# Substitutions in a minibinder against lactoylglutathione lyase

The binder covers a largely helical surface of lactoylglutathione lyase from Pseudomonadota, where charged side chains surround a small hydrophobic patch. It is an 88-residue minibinder whose third helix supplies most of the starting contacts. All structures and binding changes described here are computed, not measured.

Target sequence: MRILHTMIRVNNLDESIKFYEDFFSMQVLRRQDYPEGKFSLAFIGYGDEQSNTVIELTHNWETTDYYDHGNAFGHIAIEVDDAYQTCDDIKKMGGKVLREAGPMMHGTIVIAFIEDPNGYKIELIQKGTY

Starting binder sequence: SKLTESEKEEAYKILELIADSEKFREKFPDDEKSKRPASYAIFRLANLAKHMPPEEREKIKKAAKDFLEENRDYFSDEDYEELMKELQ

A model of the two together, with the target as the first chain:
């Protein structure tokens, strides 16, 4: 048994794909339109979908520009090579860094929190520190 | 659909970033790591502009197109074509 994917709803499918490609070097592994349901799916991640957990991006064609995310869901975590550099890149373009890169309190694990273009909280965890 | 205050702030920050090509190159050096965030920033601006009043949207699209043309050597053929298409 394994987790196949986490699904998030997005306001603009091409923009969300580009965000995860450009900041996290993800690839579009599968993309499909469903005209009868008026939605599109993209599965993004690393390597083979058969052996790797992926993110499912769902775009409802008739949606407004944002969703109510509620207050109970936390975040998706992504391993990065350099959390400080990723945060700097996000800030340079006017994006949101919710927590600057740095060691966790009482620990050595380097983390940060950013927002994606849809407002989803993303935890960055620096490779080799956990 | 209207932009949030945060999205308006983001759009104007990107506009400030591209207003001066020399300052842009200082923040986004001509290397692969910097080109991806820079390419995304312009794509994001194009998307945010779609939700602005028509007069403002056209000014933003012109500023972004002028920036891309001035900095043609910075962007790959693929990124340039993608970004120009998004600004149509």
């Amino acid at each position: 048994m394994r987790i196949l994917h986490t699904m998030i709803r997005v306001n603009n499918l091409d923009e969300s794909i580009k965000f995860y490609e450009d900041f996290f070097s993800m690839q579009v592994l599968r993309r499909q339109d469903y005209p009868e349901g008026k939605f599109s799916l993209a599965f993004i991640g690393y390597g083979d979908e058969q052996s790797n957990t992926v993110i499912e991006l769902t775009h409802n064609w008739e949606t407004t520009d944002y969703y109510d995310h509620g207050n109970a869901f936390g975040h998706i975590a992504i391993e990065v090579d350099d959390a400080y550099q990723t945060c700097d890149d996000i800030k340079k373009m006017g994006g949101k860094v919710l927590r600057e890169a740095g060691p966790m309190m009482h620990g050595t694990i380097v983390i940060a929190f950013i927002e994606d273009p849809n407002g989803y909280k993303i935890e960055l965890i620096q490779k080799g520190t956990y | 659909s209207k932009l949030t205050e945060s999205e308006k702030e983001e759009a104007y920050k990107i506009l400030e970033l591209i207003a001066d090509s020399e300052k842009f190159r200082e923040k986004f050096p001509d290397d692969e790591k910097s080109k991806r965030p820079a390419s995304y920033a312009i794509f994001r601006l194009a998307n945010l502009a779609k939700h602005m009043p028509p007069e403002e949207r056209e000014k933003i699209k012109k500023a972004a197109k002028d920036f891309l043309e001035e900095n043609r050597d910075y962007f790959s053929d693929e990124d340039y074509e993608e970004l120009m298409k998004e600004l149509q």

Each step makes one substitution in the best design so far, initially the starting binder.

## Step 1. E10L

The model predicts greatly impaired binding for E10L. Binder E10, in helix 1, rests against G94 in a target loop. With leucine there, no reliable complex emerges, possibly because a branched, nonpolar side chain suits the exposed loop backbone poorly.

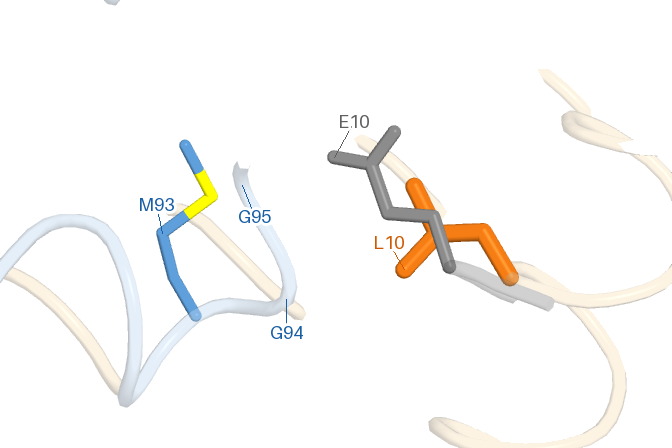
E10L near target M93, G94 and G95, with the old side chain gray, the new one orange and target residues blue. Only one of the repeated predictions is pictured each time, with dashes for its possible hydrogen bonds; the text follows the consensus of the predictions, so the two can differ.

## Step 2. F43M

With F43M, predicted affinity falls far below that of the best design so far. Binder F43, in helix 3, lies across target D14, E15 and K18. The methionine variant has no dependable placement, suggesting that a flat ring covers these side chains better than a flexible chain does.

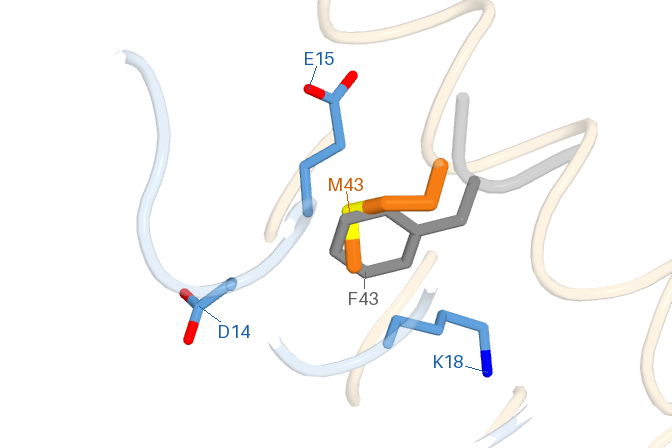
F43M with target D14, E15 and K18.

## Step 3. E10K

By the model's reckoning, the E10K variant is a much weaker binder. Lysine reverses the charge beside target G94, and the binding mode becomes uncertain. It remains polar, so polarity alone appears insufficient at this position.

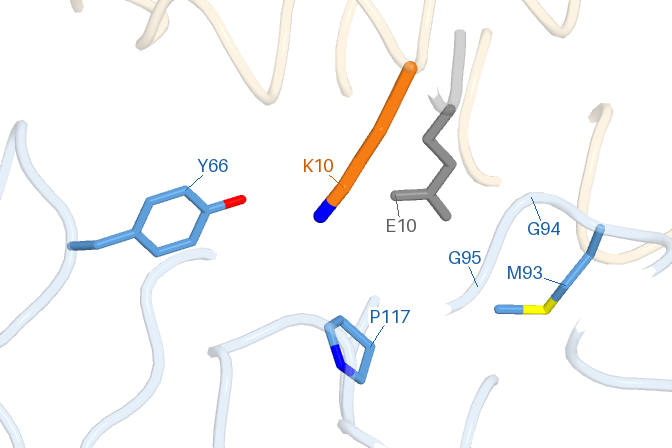
E10K with target Y66, M93, G94, G95 and P117.

## Step 4. S39E

S39E severely impairs computed binding. Binder S39, in helix 3, hydrogen-bonds to target K18. Glutamate could in principle pair with that lysine, but the model finds no convincing arrangement. The longer side chain may not fit where serine does.

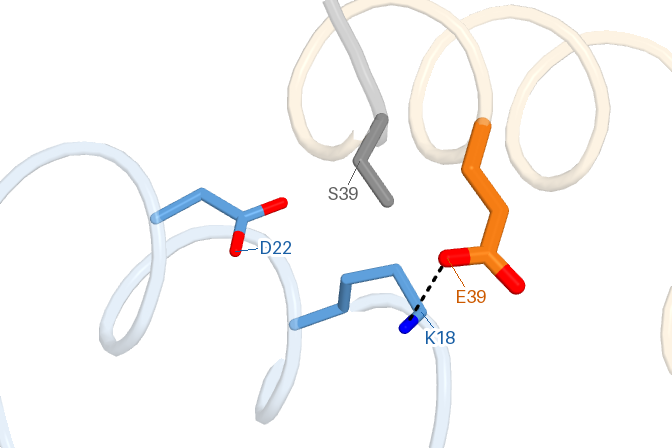
S39E with target K18 and D22.

## Step 5. L17Q

Under L17Q, expected affinity drops steeply. Binder L17, in helix 1, only grazes target K92, yet the glutamine variant cannot be placed reliably. So slight a contact does not explain the loss.

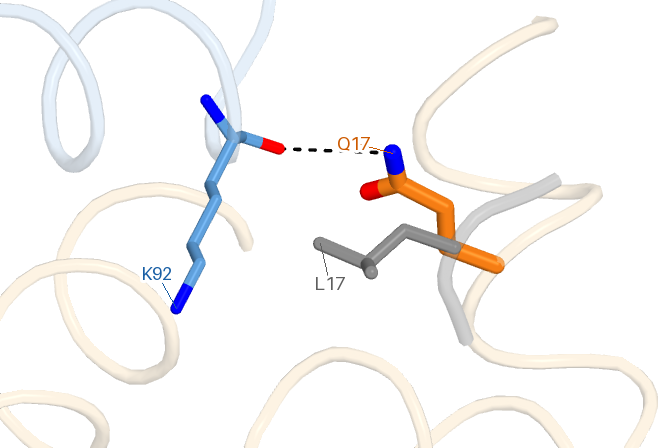
L17Q with target K92.

## Step 6. L17D

The L17D variant is also modelled as a far weaker binder. Aspartate offers a charge complementary to target K92, but no settled complex results. Both polar replacements may disturb hydrophobic packing that leucine provides within the binder.

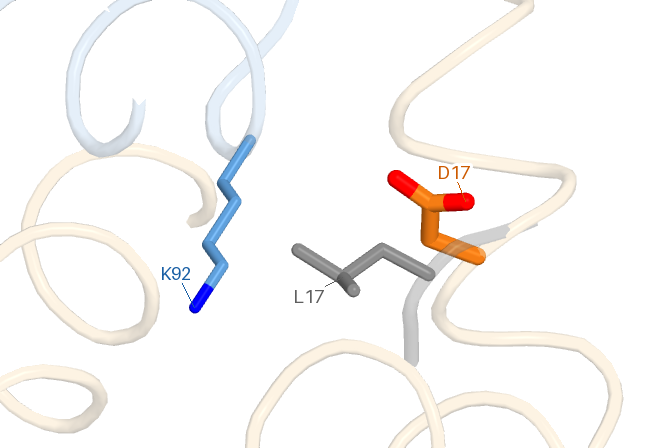
L17D with target K92.

## Step 7. E82N

The prediction for E82N is a large loss of binding. Binder E82, in helix 5, lies against target K18 and forms a salt bridge with it. Asparagine is shorter and neutral, so it cannot make that bridge, a plausible reason why the variant's position is unresolved.

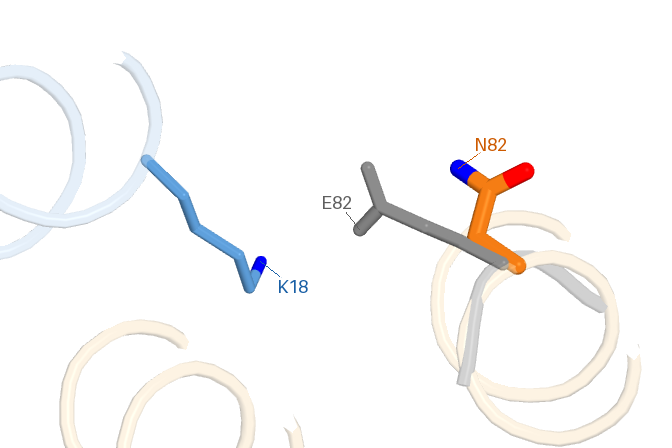
E82N laid onto the earlier design's pose, with target K18.

## Step 8. N47Y

With N47Y, computed affinity is much lower. Binder N47, in helix 3, touches and hydrogen-bonds to target N12 and E15. The tyrosine variant yields no trustworthy complex, and its ring is probably too bulky for a site that suits a compact amide.

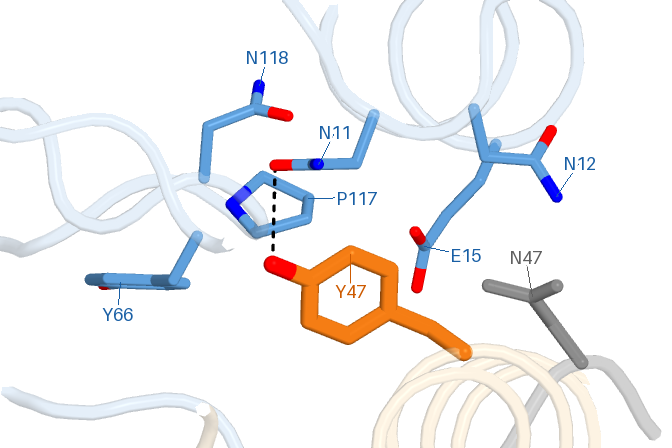
N47Y with nearby target residues, including N12, E15, Y66 and P117.

## Step 9. Y40R

The model rates Y40R a much weaker binder. Binder Y40 sits at the heart of the interface, against target K18, F19, D22, F23 and M93. Arginine leaves the docking uncertain, perhaps because it brings a charge to the hydrophobic patch and removes the ring covering it.

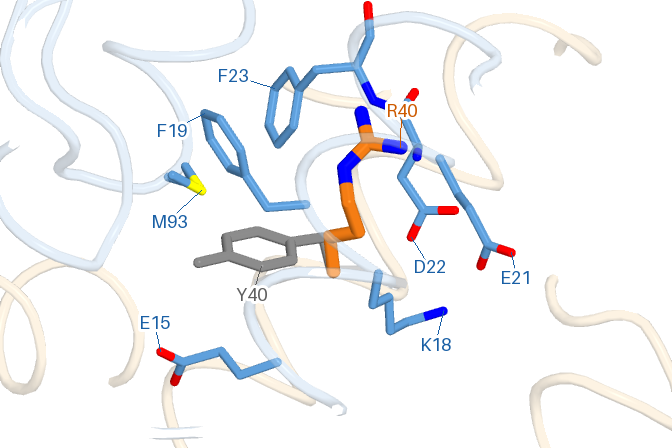
Y40R laid onto the earlier design's pose, with target residues including K18, F19, D22, F23 and M93.

## Step 10. S39A

Modelled binding is heavily impaired by S39A. Alanine lacks the hydroxyl that bonds to target K18, and no clear binding mode remains. Together with S39E, this suggests that the position needs both small size and a hydrogen-bonding group.

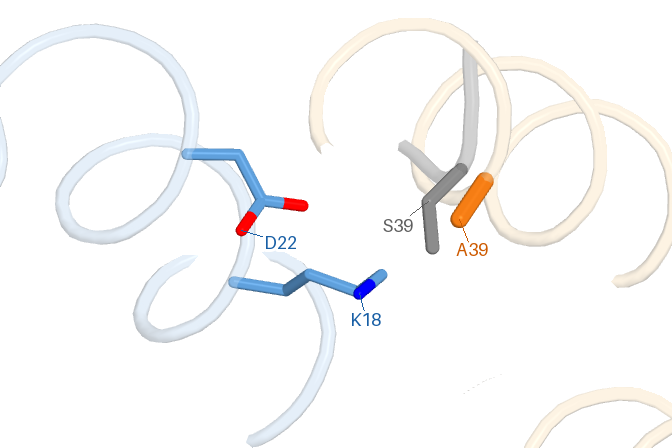
S39A laid onto the earlier design's pose, with target K18 and D22.

## Step 11. F28Y

F28Y lowers predicted affinity sharply. Binder F28, in a loop, leans on target K92. Tyrosine adds only a hydroxyl, yet the model cannot place the variant with confidence, which may mean that there is little room around the ring.

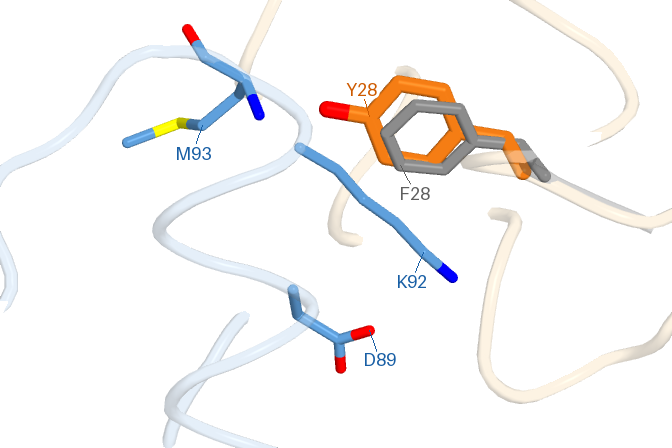
F28Y laid onto the earlier design's pose, with target D89, K92 and M93.

## Step 12. E10Q

By the model's estimate, the E10Q variant is a far stronger binder. Glutamine keeps the contact with target G94 and adds a hydrogen bond to the backbone of target M93, while binder I14 gains a contact with M93.

The amide preserves glutamate's shape but can donate a hydrogen bond. Leucine cannot, and lysine is a longer, charged donor, so the site appears to prefer a neutral donor of this reach. E10Q is carried forward into the best design so far.

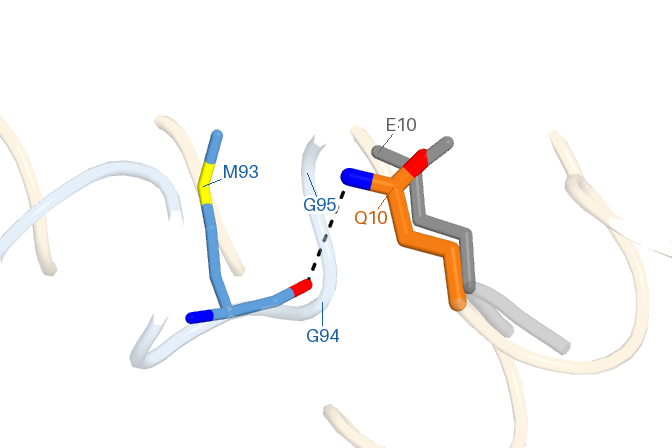
E10Q with target M93, G94 and G95.

## Step 13. I14V

The model predicts impaired binding for I14V. Binder position 14, in helix 1, touches target M93 with either side chain. Valine is one carbon smaller and probably covers the methionine less fully, so isoleucine stays.

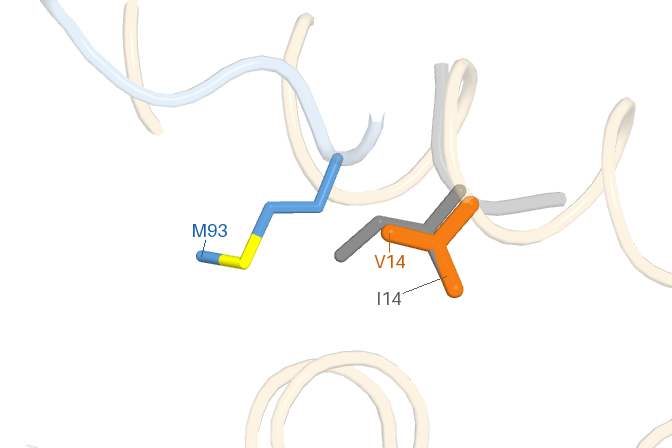
I14V with target M93.

## Step 14. Y40T

With Y40T, expected affinity falls far below that of the best design so far. Binder Y40 now meets target E15 as well as K18, F19, D22, F23 and M93. Threonine is too short to span them, and no credible complex is found. As with arginine, loss of the aromatic ring is a likely cause.

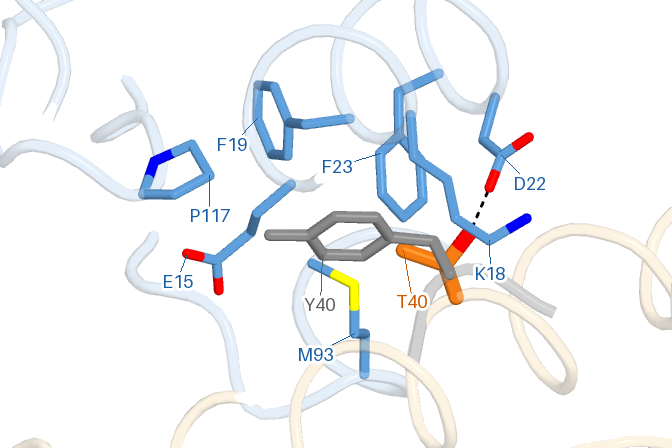
Y40T with target residues including E15, K18, F19, D22, F23 and M93.

## Step 15. F28W

The F28W variant is computed to be a much weaker binder. Tryptophan replaces the ring that meets target K92, and the binder's placement becomes unreliable. Both larger aromatics give this result, consistent with a space that fits phenylalanine closely.

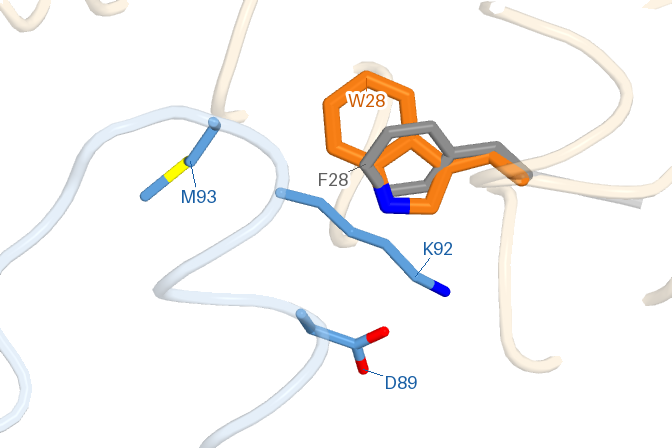
F28W laid onto the earlier design's pose, with target D89, K92 and M93.

## Step 16. K27N

K27N improves modelled binding. Binder position 27, in helix 2, keeps its backbone hydrogen bond to target K92 and now also nestles against that residue, while binder F28 gains a contact with target D89. Removing a positive charge beside the target lysine may allow a closer approach. K27N joins E10Q in the best design so far.

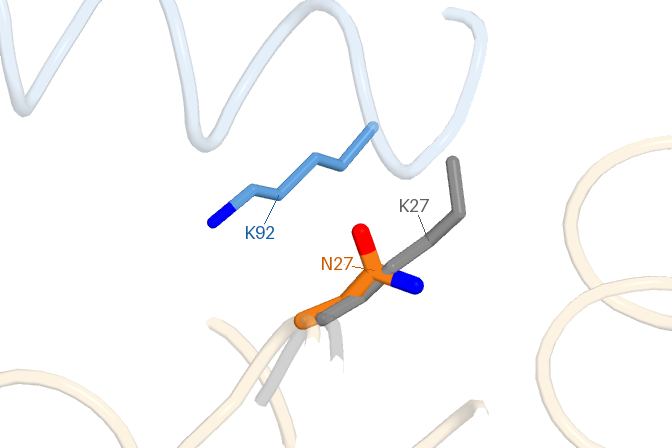
K27N with target K92.

## Step 17. P37I

Under P37I, predicted affinity is lowered. Binder P37, in helix 3, touches target F23 and D89, and isoleucine also reaches K92 and M93. Elsewhere, binder K33 gains a salt bridge to target D89, binder R44 a hydrogen bond to the target P117 backbone, and binder N47 a contact with target N12.

However, binder K13 and I14 lose contact with target M93, and binder N27 no longer nestles against target K92. The larger side chain seems to displace contacts worth more than those it adds, and proline stays.

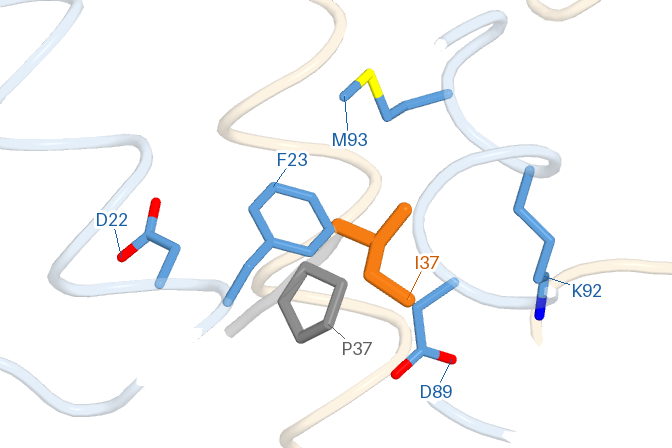
P37I with target D22, F23, D89, K92 and M93.

## Step 18. E86L

By the model's reckoning, E86L binds about as well as the best design so far. Neither side chain at this helix 5 position contacts the target consistently. Binder F28 gains a contact with target M93, binder R36 a hydrogen bond to target S25, and binder D79 a salt bridge to target K18, while binder E82 loses its packing against K18. These shifts bring no clear net benefit, and the substitution is not kept.

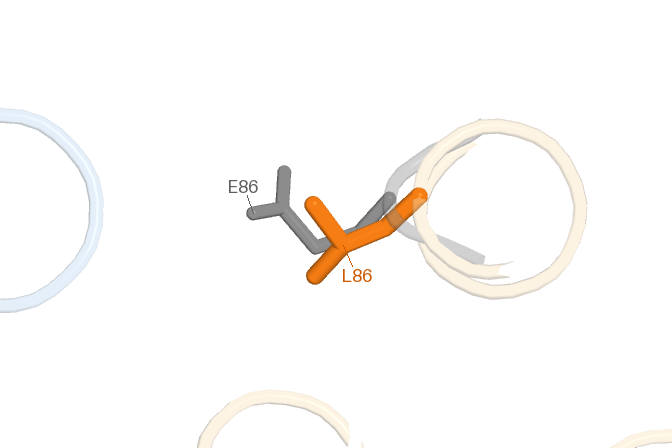
E86L, with no target residue close enough to be drawn.

## Step 19. A46G

Predicted binding is essentially unaltered by A46G. Although this binder position is in helix 3, neither alanine nor glycine makes a lasting target contact, which probably explains the tolerance. Alanine is retained.

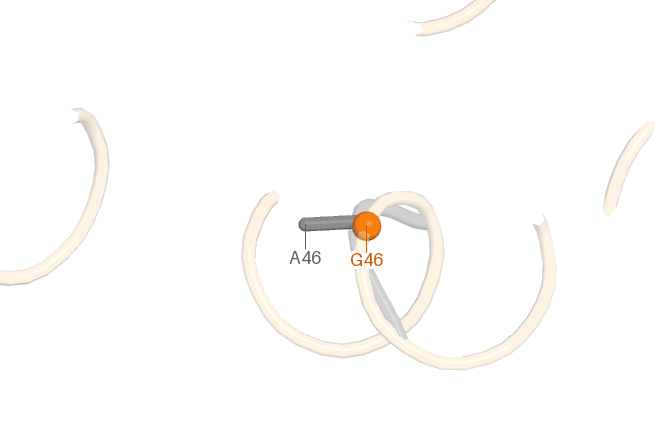
A46G, with no target residue close enough to be drawn.

## The final design

The best design overall carries E10Q and K27N. It has a confidently modelled interface and is predicted to bind far more strongly than the starting binder.

Final binder sequence: SKLTESEKEQAYKILELIADSEKFRENFPDDEKSKRPASYAIFRLANLAKHMPPEEREKIKKAAKDFLEENRDYFSDEDYEELMKELQ

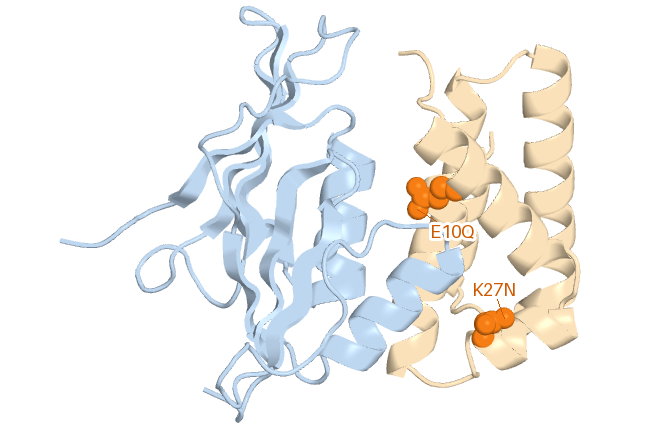
The final complex, with the target pale blue, the binder pale orange and side chains that differ from the start as orange spheres.

## What the target wants from a binder

Along the target helix bearing E15 and K18, the predictions favor aromatic cover with well-placed polar partners. Binder Y40 spans the patch of target F19, F23 and M93, and binder F43 covers target D14, E15 and K18. Target K18 takes a small hydroxyl from binder S39 and a carboxylate from binder E82. Target E15 takes a compact amide from binder N47 and a salt bridge from binder R44, a position not varied here.

Around target K92, M93 and G94, the predictions favor neutral, closely fitting side chains: glutamine at binder position 10, isoleucine at 14, asparagine at 27, phenylalanine at 28 and proline at 37.

They disfavor replacing the rings at binder positions 40 and 43 with non-aromatic side chains, enlarging positions 28, 37, 39 or 47, removing either polar partner of target K18, and making position 17 polar despite its slight contact. Substitutions at binder positions 46 and 86, which lack steady target contacts, make little predicted difference.